Client: The target is guanylate kinase from Fusobacterium necrophorum: MGKSATGKSTIINYITKRNSDFFSVKSYSDRPIRENDPNDINTHIFVDKKFKKKNVLSIYEDKTNNYENWITDDCFHEEKINLFAIDSISFIDFYTKYNKRYEIIGVYLYLDEKEREQRFKKRSSLPFSSEEHLSHKHLDDNKTPYIMINITNKDISACVESFDQISFVHFRK

The starting minibinder is: MRKVVVAIIAADSRPPPTEEEKAELARRNDEYIRRAKDDASDEHARRFAELFEAMARRDPDVELFGNLPPRDQ

A model of the two together, with the target as the first chain:
Amino acid sequence: MGKSATGKSTIINYITKRNSDFFSVKSYSDRPIRENDPNDINTHIFVDKKFKKKNVLSIYEDKTNNYENWITDDCFHEEKINLFAIDSISFIDFYTKYNKRYEIIGVYLYLDEKEREQRFKKRSSLPFSSEEHLSHKHLDDNKTPYIMINITNKDISACVESFDQISFVHFRK
Amino acid sequence: MRKVVVAIIAADSRPPPTEEEKAELARRNDEYIRRAKDDASDEHARRFAELFEAMARRDPDVELFGNLPPRDQ
């Protein structure tokens, strides 16, 4: 959900492929599915623009491309640890409203600016702007605690190991 | 039990913390963890602090943020 410049779907897919304690959340979207993105079906539930939204927990609007992405409670697995890709503004709203209803753990994936710029350019023809992608500033300004993982020099296997601790802590109750 | 949601947030170009910022972060994180463990009415904060400690023990690239003042930039 929200802008994607970091390969979040790639990391989520790798985690869930190798660790069955995790579930990859799909968000609703009323945009057309993209033929050149094989991850769209794995990350979204595509609906018609006439679809009636009910009990929306978090919503992202892309006014430029005229679509919305949103989640409802049914998007979350009952027993597994839900991995949910979200932008910082939507996360702050979701955390503020629902941190009593859900156990919400913010994880911010830090990627060096040059690496992030390279990844963004591969996925978009739009100009890259570091100010428009400063997700951590939103979190810091709103004093929303989050766990930062610096992934700049990690291969994907190392990223998954960092997430394994979430599984260990959660299931040892 | 509440459903568990790990919200994975976009990476950006946060500059590495300076040595002074690291020291201040460590102090604030110690205080945050202490308060979270002492507050019996806030199980979420306690569990979050516990998770952070477990992750940081194994991975030096893991930091706790959100308590630092914004940088002057």
């Amino acid at each position: 959900m929200g802008k994607s410049a970091t390969g979040k779907s790639t990391i989520i897919n790798y985690i869930t492929k190798r660790n069955s304690d995790f579930f990859s959340v799909k968000s609703y979207s009323d945009r057309p599915i993209r033929e050149n993105d094989p991850n769209d079906i794995n990350t979204h539930i595509f609906v018609d623009k006439k679809f009636k939204k009910k009990n929306v927990l978090s919503i992202y609007e892309d006014k430029t491309n005229n679509y919305e992405n949103w989640i409802t409670d049914d998007c979350f697995h009952e027993e597994k640890i839900n991995l949910f890709a979200i932008d910082s503004i939507s996360f702050i709203d979701f955390y503020t409203k629902y941190n009593k209803r859900y156990e919400i753990i913010g994880v911010y994936l830090y990627l060096d600016e040059k690496e992030r710029e390279q990844r963004f350019k591969k996925r978009s023809s739009l100009p890259f702007s570091s100010e428009e992608h400063l997700s951590h500033k939103h979190l810091d300004d709103n004093k929303t605690p989050y766990i930062m993982i610096n992934i700049t020099n990690k291969d994907i296997s190392a990223c998954v190991e960092s997430f394994d601790q979430i599984s260990f802590v959660h299931f040892r109750k | 039990m509440r459903k568990v949601v790990v919200a994975i947030i976009a990476a950006d170009s946060r500059p590495p913390p300076t040595e002074e910022e690291k020291a201040e972060l460590a102090r604030r994180n110690d205080e945050y963890i202490r308060r979270a463990k002492d507050d019996a009415s806030d199980e979420h904060a306690r569990r979050f602090a516990e998770l952070f400690e477990a992750m940081a023990r194994r991975d030096p690239d893991v930091e706790l943020f959100g308590n630092l003042p914004p940088r002057d930039q």

Consultant: Every structure and outcome here comes from computation, not from an assay.

Client: Would changing the binder's Pro70 to Gly count as affinity maturation?

Consultant: No, predicted affinity stays flat. Neither residue makes lasting contact with the target from this loop position. The starting design remains the incumbent, the design each substitution builds on.

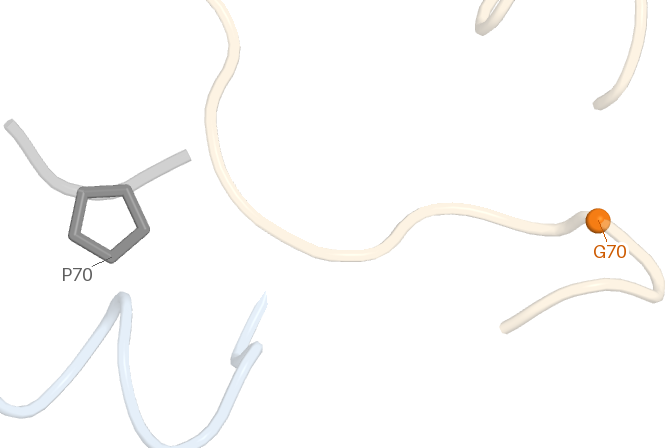
Pro70 to Gly, with no target residue near enough to draw; close-ups show old side chains in gray, new ones in orange and target residues in blue. Throughout, dashed lines are the polar contacts of just the one model drawn; only those that persist from model to model count as bonds in the text.

Client: How would you tag Val62 to Ile with Glu63 to Met: better, worse or tie?

Consultant: A predicted tie, so neither is kept. In the binder's second strand, position 62 still rests on the target's Ile149, while 63 still touches Met148 and pairs with its backbone. The new side chains find no new partners.

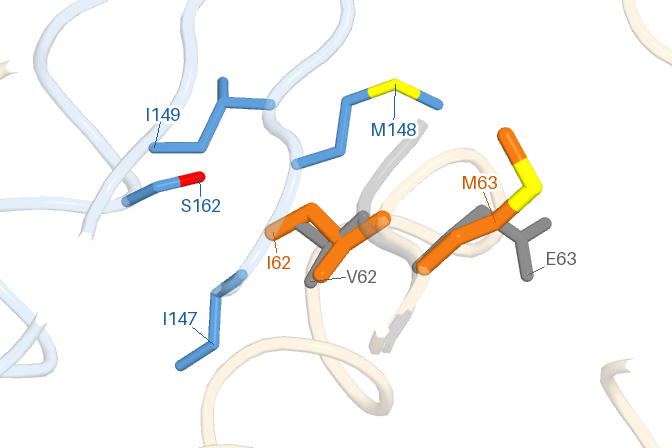
Val62 to Ile and Glu63 to Met, with target Ile147, Met148, Ile149 and Ser162.

Client: Does Asp12 to Ile leave binding intact?

Consultant: Yes, essentially untouched in the prediction. This loop aspartate hydrogen-bonds to the target's Tyr108, Ser135 and His136. Isoleucine gives up those bonds and lies against Tyr108, Glu132, His133 and Ser135, so the polar network seems dispensable. The incumbent stays.

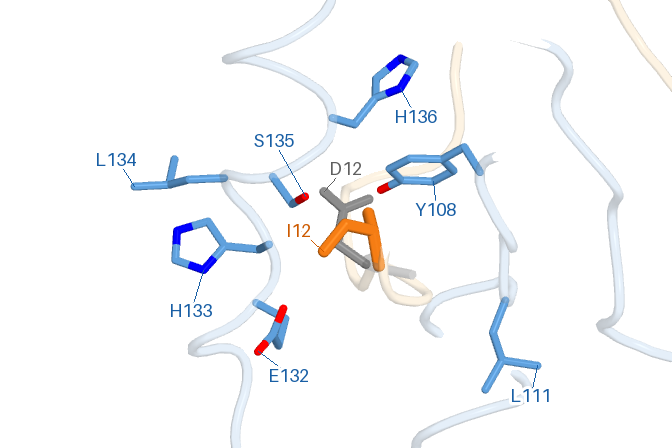
Asp12 to Ile, with target residues including Tyr108, Glu132, Ser135 and His136.

Client: Does Phe52 to Asn with Asp61 to Gln tend to improve or spoil binding?

Consultant: It tends to spoil predicted binding, and is dropped. In the binder's second helix, Asn52 still touches the target's Ile147, but offers a polar group to a greasy surface. At loop position 61, glutamine loses the salt bridge to target Lys154 and the backbone pairing with Asn150. Either substitution could be responsible.

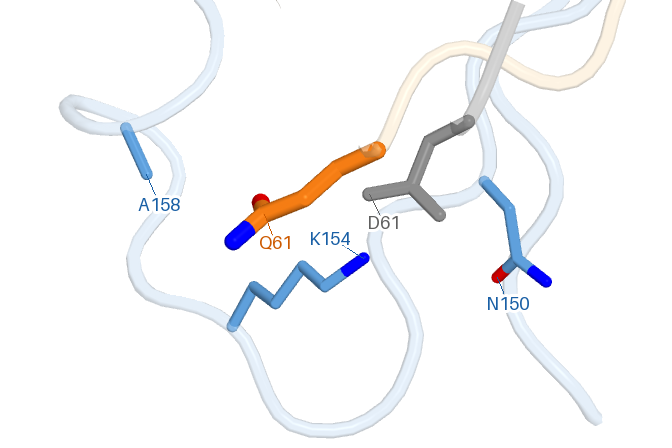
Asp61 to Gln, with target Asn150, Lys154 and Ala158.

Client: Is Ala10 to Ser with Asp12 to Asn expected to enhance or reduce affinity?

Consultant: Expected to do neither, so the incumbent stands. Ala10 only grazes the target, whereas serine settles against its Lys8. Asn12 keeps a backbone hydrogen bond to target Tyr108 and touches Glu132, but loses the bonds to Ser135 and His136, again at no evident cost.

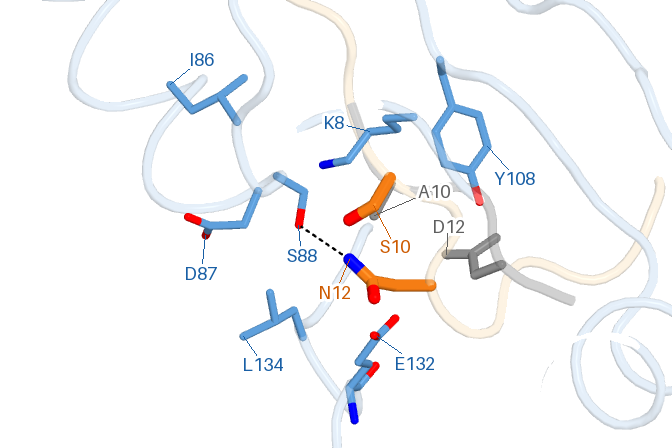
Ala10 to Ser and Asp12 to Asn, with target residues including Lys8, Tyr108 and Glu132.

Client: Any binding penalty from Asp12 to Gly with Leu68 to Gln?

Consultant: None; it's a predicted bonus, and this becomes the incumbent. Gly12 abandons the aspartate's network and only brushes the target's Tyr108 and Arg116. In another loop, Gln68 meets target Lys143, where leucine had no stable partner. Glycine may let its loop relax, or glutamine may suit the polar surface, but I cannot separate the two.

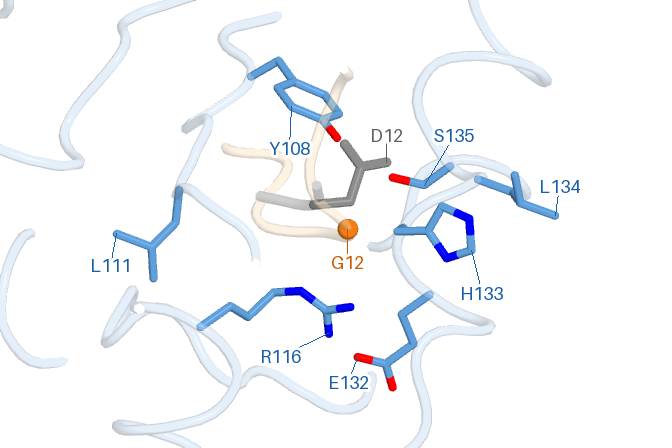
Asp12 to Gly, with target residues including Tyr108, Arg116 and Ser135.

Client: Would Val5 to Ile mature affinity?

Consultant: No, computed affinity holds level, and valine stays. In the binder's first strand, both residues pair with the backbone of target Glu103 and Ile105 and nestle among Phe76, Phe84 and Tyr102. Isoleucine also reaches Phe94, but valine apparently fills the site well enough.

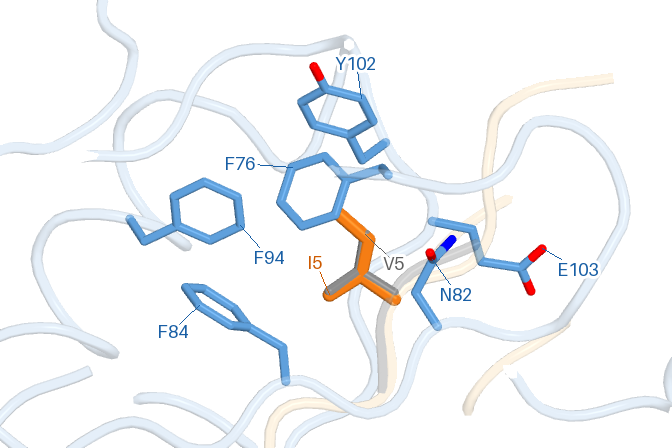
Val5 to Ile, with target residues including Phe76, Phe84, Phe94 and Tyr102.

Client: Better, worse or tie for Ile9 to Phe, Ala54 to Arg and Asp59 to Asn together?

Consultant: Better, by prediction, and all three enter the incumbent. On the first strand, Phe9 keeps isoleucine's contacts, including target Phe91, Tyr108 and Leu139, and adds Ile86, Asp87, Gly106 and Tyr146. On the second helix, Arg54 hydrogen-bonds to target Gln165 and leans on Phe168, where alanine hardly reached the surface. Asn59, in a loop, keeps the hydrogen bond to target Ser162 but loses a salt bridge to Lys154. Fuller packing plausibly helps, though no single substitution can take the credit.

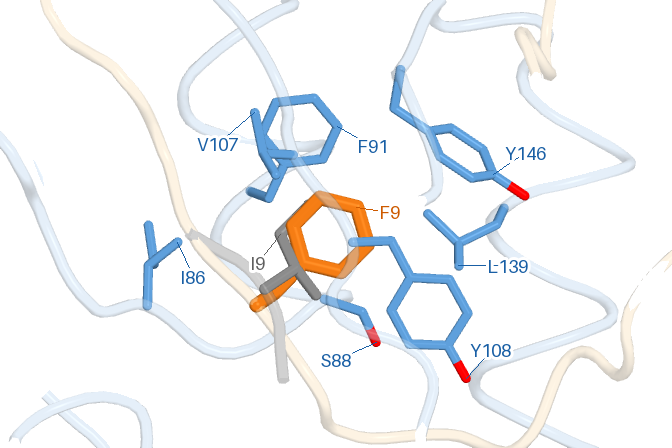
Ile9 to Phe, with target residues including Ile86, Phe91, Tyr108, Leu139 and Tyr146.

Client: Does binding survive Ile8 to Val with Gln68 to Leu?

Consultant: Predicted binding is severely impaired, so both are discarded. Ile8, on the first strand, fits among the target's Lys8, Ile12, Leu83, Leu109 and Phe163. Valine keeps the backbone pairing but loses Lys8 and Leu83. Position 68 only skims the target with either residue. I suspect an underfilled pocket at 8, although the substitutions come together.

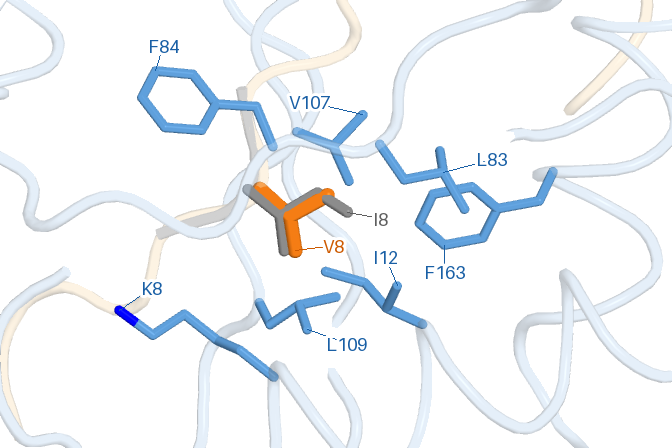
Ile8 to Val, with target residues including Lys8, Ile12, Leu83, Leu109 and Phe163.

Client: Does Phe48 to Trp tend to help or harm binding?

Consultant: It tends to harm it in the prediction, so phenylalanine stays. From the second helix, Phe48 covers the target's Ile105, Pro145, Tyr146 and Ile147. Tryptophan loses Ile105, and the nearby hydrogen bond from binder His44 to target Glu103 disappears. The larger ring probably cannot seat as well.

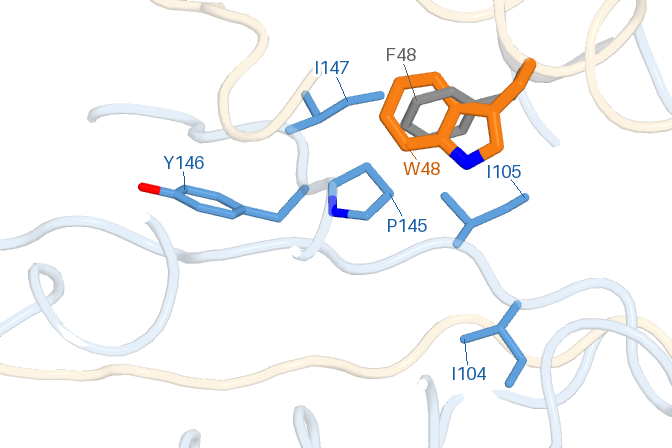
Phe48 to Trp, with target Ile104, Ile105, Pro145, Tyr146 and Ile147.

Client: Is Glu63 to Tyr expected to raise or lower affinity?

Consultant: Expected to raise it, and Tyr63 joins the incumbent. Glutamate here only pairs with the backbone of target Met148, while tyrosine also packs against that residue, as do binder Arg14 and Pro16 now. An aromatic ring may suit methionine especially well. Contact alone seems insufficient, since the earlier Met63 variant also touches it and merely ties.

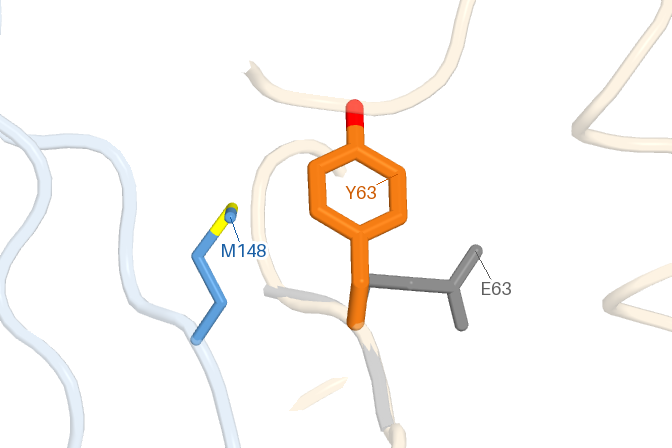
Glu63 to Tyr, with target Met148.

Client: Is there a binding cost to Ala7 to Phe?

Consultant: None predicted, and no bonus either, so alanine stays. On the first strand, Ala7 touches target Phe91, and phenylalanine adds Phe84, Ile86, Phe94 and Ile104. However, binder Val5 loses target Phe84 and Tyr102, and binder Phe9 loses Ile86. The ring may simply take over its neighbours' space.

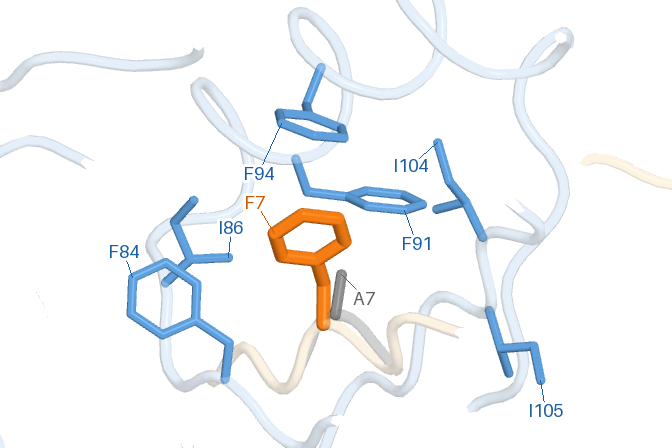
Ala7 to Phe, with target residues including Phe84, Ile86, Phe91 and Phe94.

Client: Would Ala7 to Gln, Arg14 to Ala and Val62 to Ala together be affinity-maturing?

Consultant: No, they sharply erode predicted affinity, and none is kept. Gln7 puts a polar amide among the target's Ile86, Phe91, Phe94 and Ile104. Loop residue 14 loses its salt bridge to target Asp140, its hydrogen bond to Tyr146 and its packing on Tyr108 and Met148. Ala62 no longer reaches target Ile149. Each is a plausible liability, and their shares are unknown.

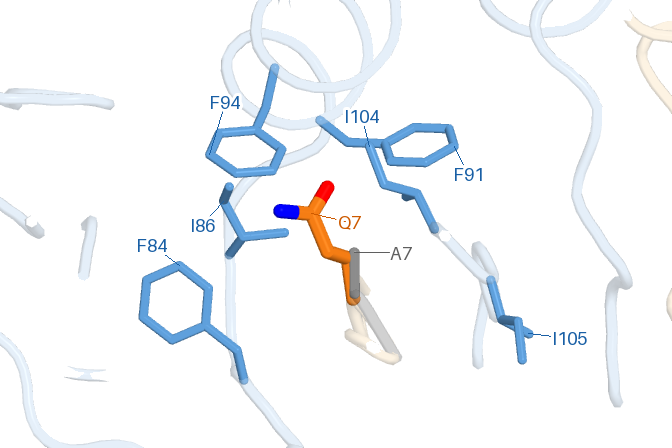
Ala7 to Gln, with target residues including Ile86, Phe91, Phe94 and Ile104.

Client: Which tag fits Gln68 to Val: better, worse or tie?

Consultant: Tie, as modelled, so glutamine remains. In the incumbent it touches target Asn142 and pairs with its backbone. Valine only grazes Lys143, and binder Gly66 and Asn67 lose their hydrogen bonds to Asn142. These loop contacts seem to matter little.

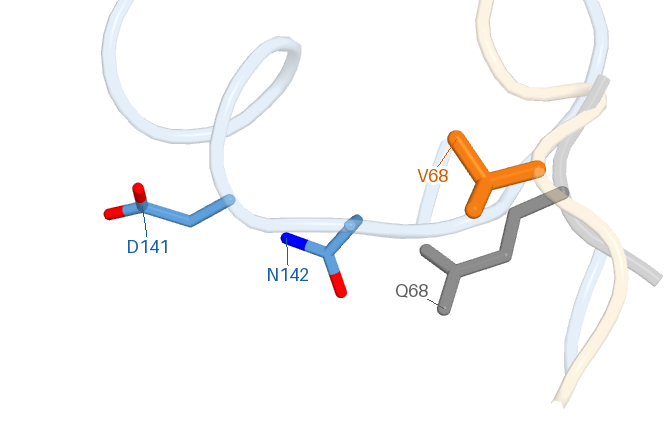
Gln68 to Val, with target Asp141 and Asn142.

Client: Does Phe52 to Tyr leave binding intact?

Consultant: Yes, predicted binding is much the same, and the incumbent holds. Both rings rest on the target's Ile147, and the added hydroxyl finds no target partner.

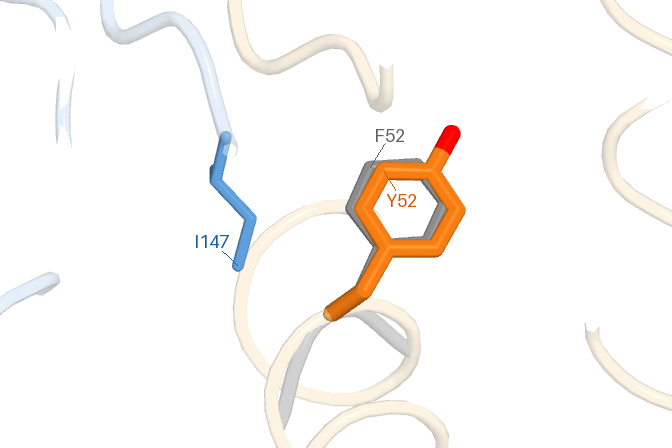
Phe52 to Tyr, with target Ile147.

Client: Does Lys3 to Pro tend to improve or spoil binding?

Consultant: It seems to do neither in the prediction, so lysine stays. Just before the first strand, Lys3 forms salt bridges with the target's Asp73 and Glu78. Proline loses both but still touches Glu78 and Tyr102 and pairs with the Glu103 backbone. The charge appears optional.

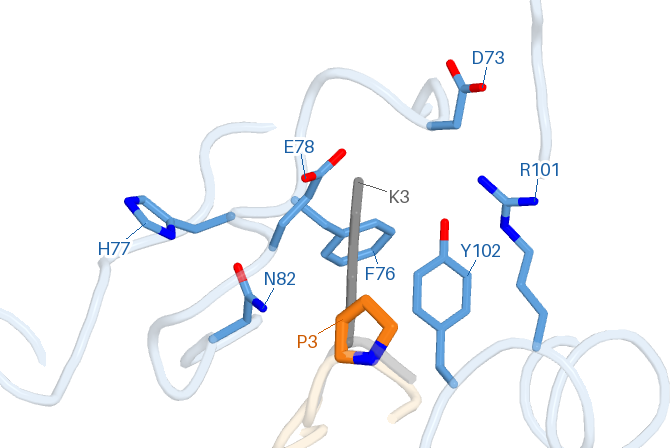
Lys3 to Pro, with target residues including Asp73, Phe76, Glu78 and Tyr102.

Client: Should Lys3 to Pro, Ala7 to Phe and Ala10 to Ser together enhance or reduce affinity?

Consultant: They are expected to do neither, and are not adopted. Pro3 again gives up the salt bridges. Phe7 again reaches target Phe84 and Ile86 while binder Val5 and Phe9 lose those contacts. Ser10 touches target Thr6 just as alanine does. Substitutions from tied variants still tie when combined here.

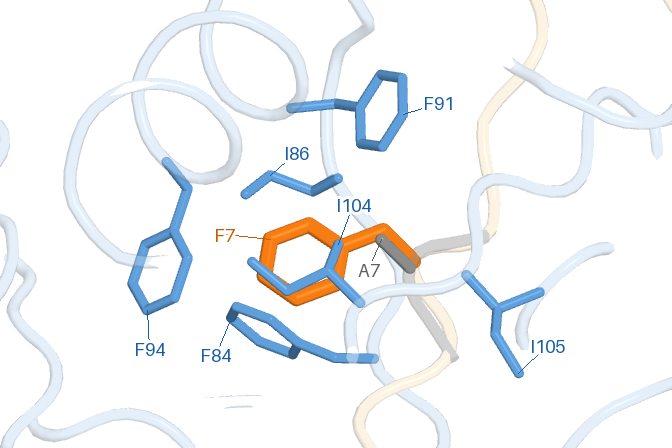
Ala7 to Phe, with target residues including Phe84, Ile86, Phe91 and Phe94.

Client: Which design comes out best?

Consultant: The one carrying Ile9 to Phe, Asp12 to Gly, Ala54 to Arg, Asp59 to Asn, Glu63 to Tyr and Leu68 to Gln. It has a confidently modelled interface and is predicted to bind far better than the start: MRKVVVAIFAAGSRPPPTEEEKAELARRNDEYIRRAKDDASDEHARRFAELFERMARRNPDVYLFGNQPPRDQ

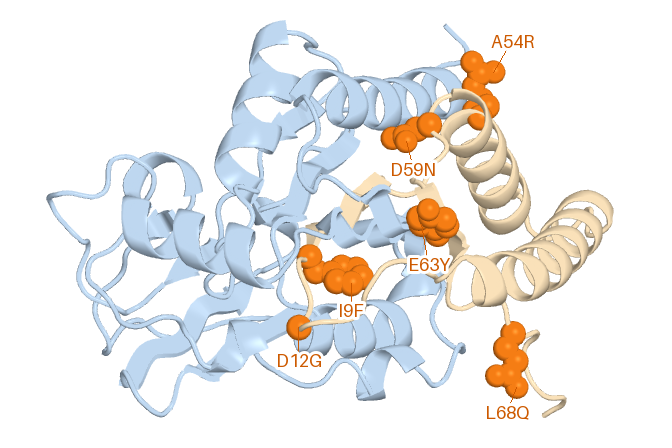
The final complex, with the target pale blue, the binder pale orange and side chains that differ from the start as orange spheres.

Client: What does this target want from a binder?

Consultant: The predictions favor a strand that pairs with the target's backbone on both sides, along Asn82 to Ile86 and Glu103 to Leu109. Its side chains should be hydrophobic: valine or isoleucine at binder position 5, isoleucine at 8 and phenylalanine at 9, with alanine sufficient at 7. A second strand pairs along target Tyr146 to Asn150, with binder Tyr63 on Met148.

The binder's second helix covers target Ile105 and Ile147 with Phe48, Leu51 and an aromatic ring at 52, while Arg54 reaches Gln165. Binder Arg14 and Asp61, which face target Asp140 and Lys154, look worth keeping, though neither is changed alone. Positions 3, 10, 12, 68 and 70 tolerate some variation.

The predictions argue against tryptophan at 48 and, less certainly because those substitutions come in groups, against shrinking 8 or 62 or placing polar amides at 7 or 52.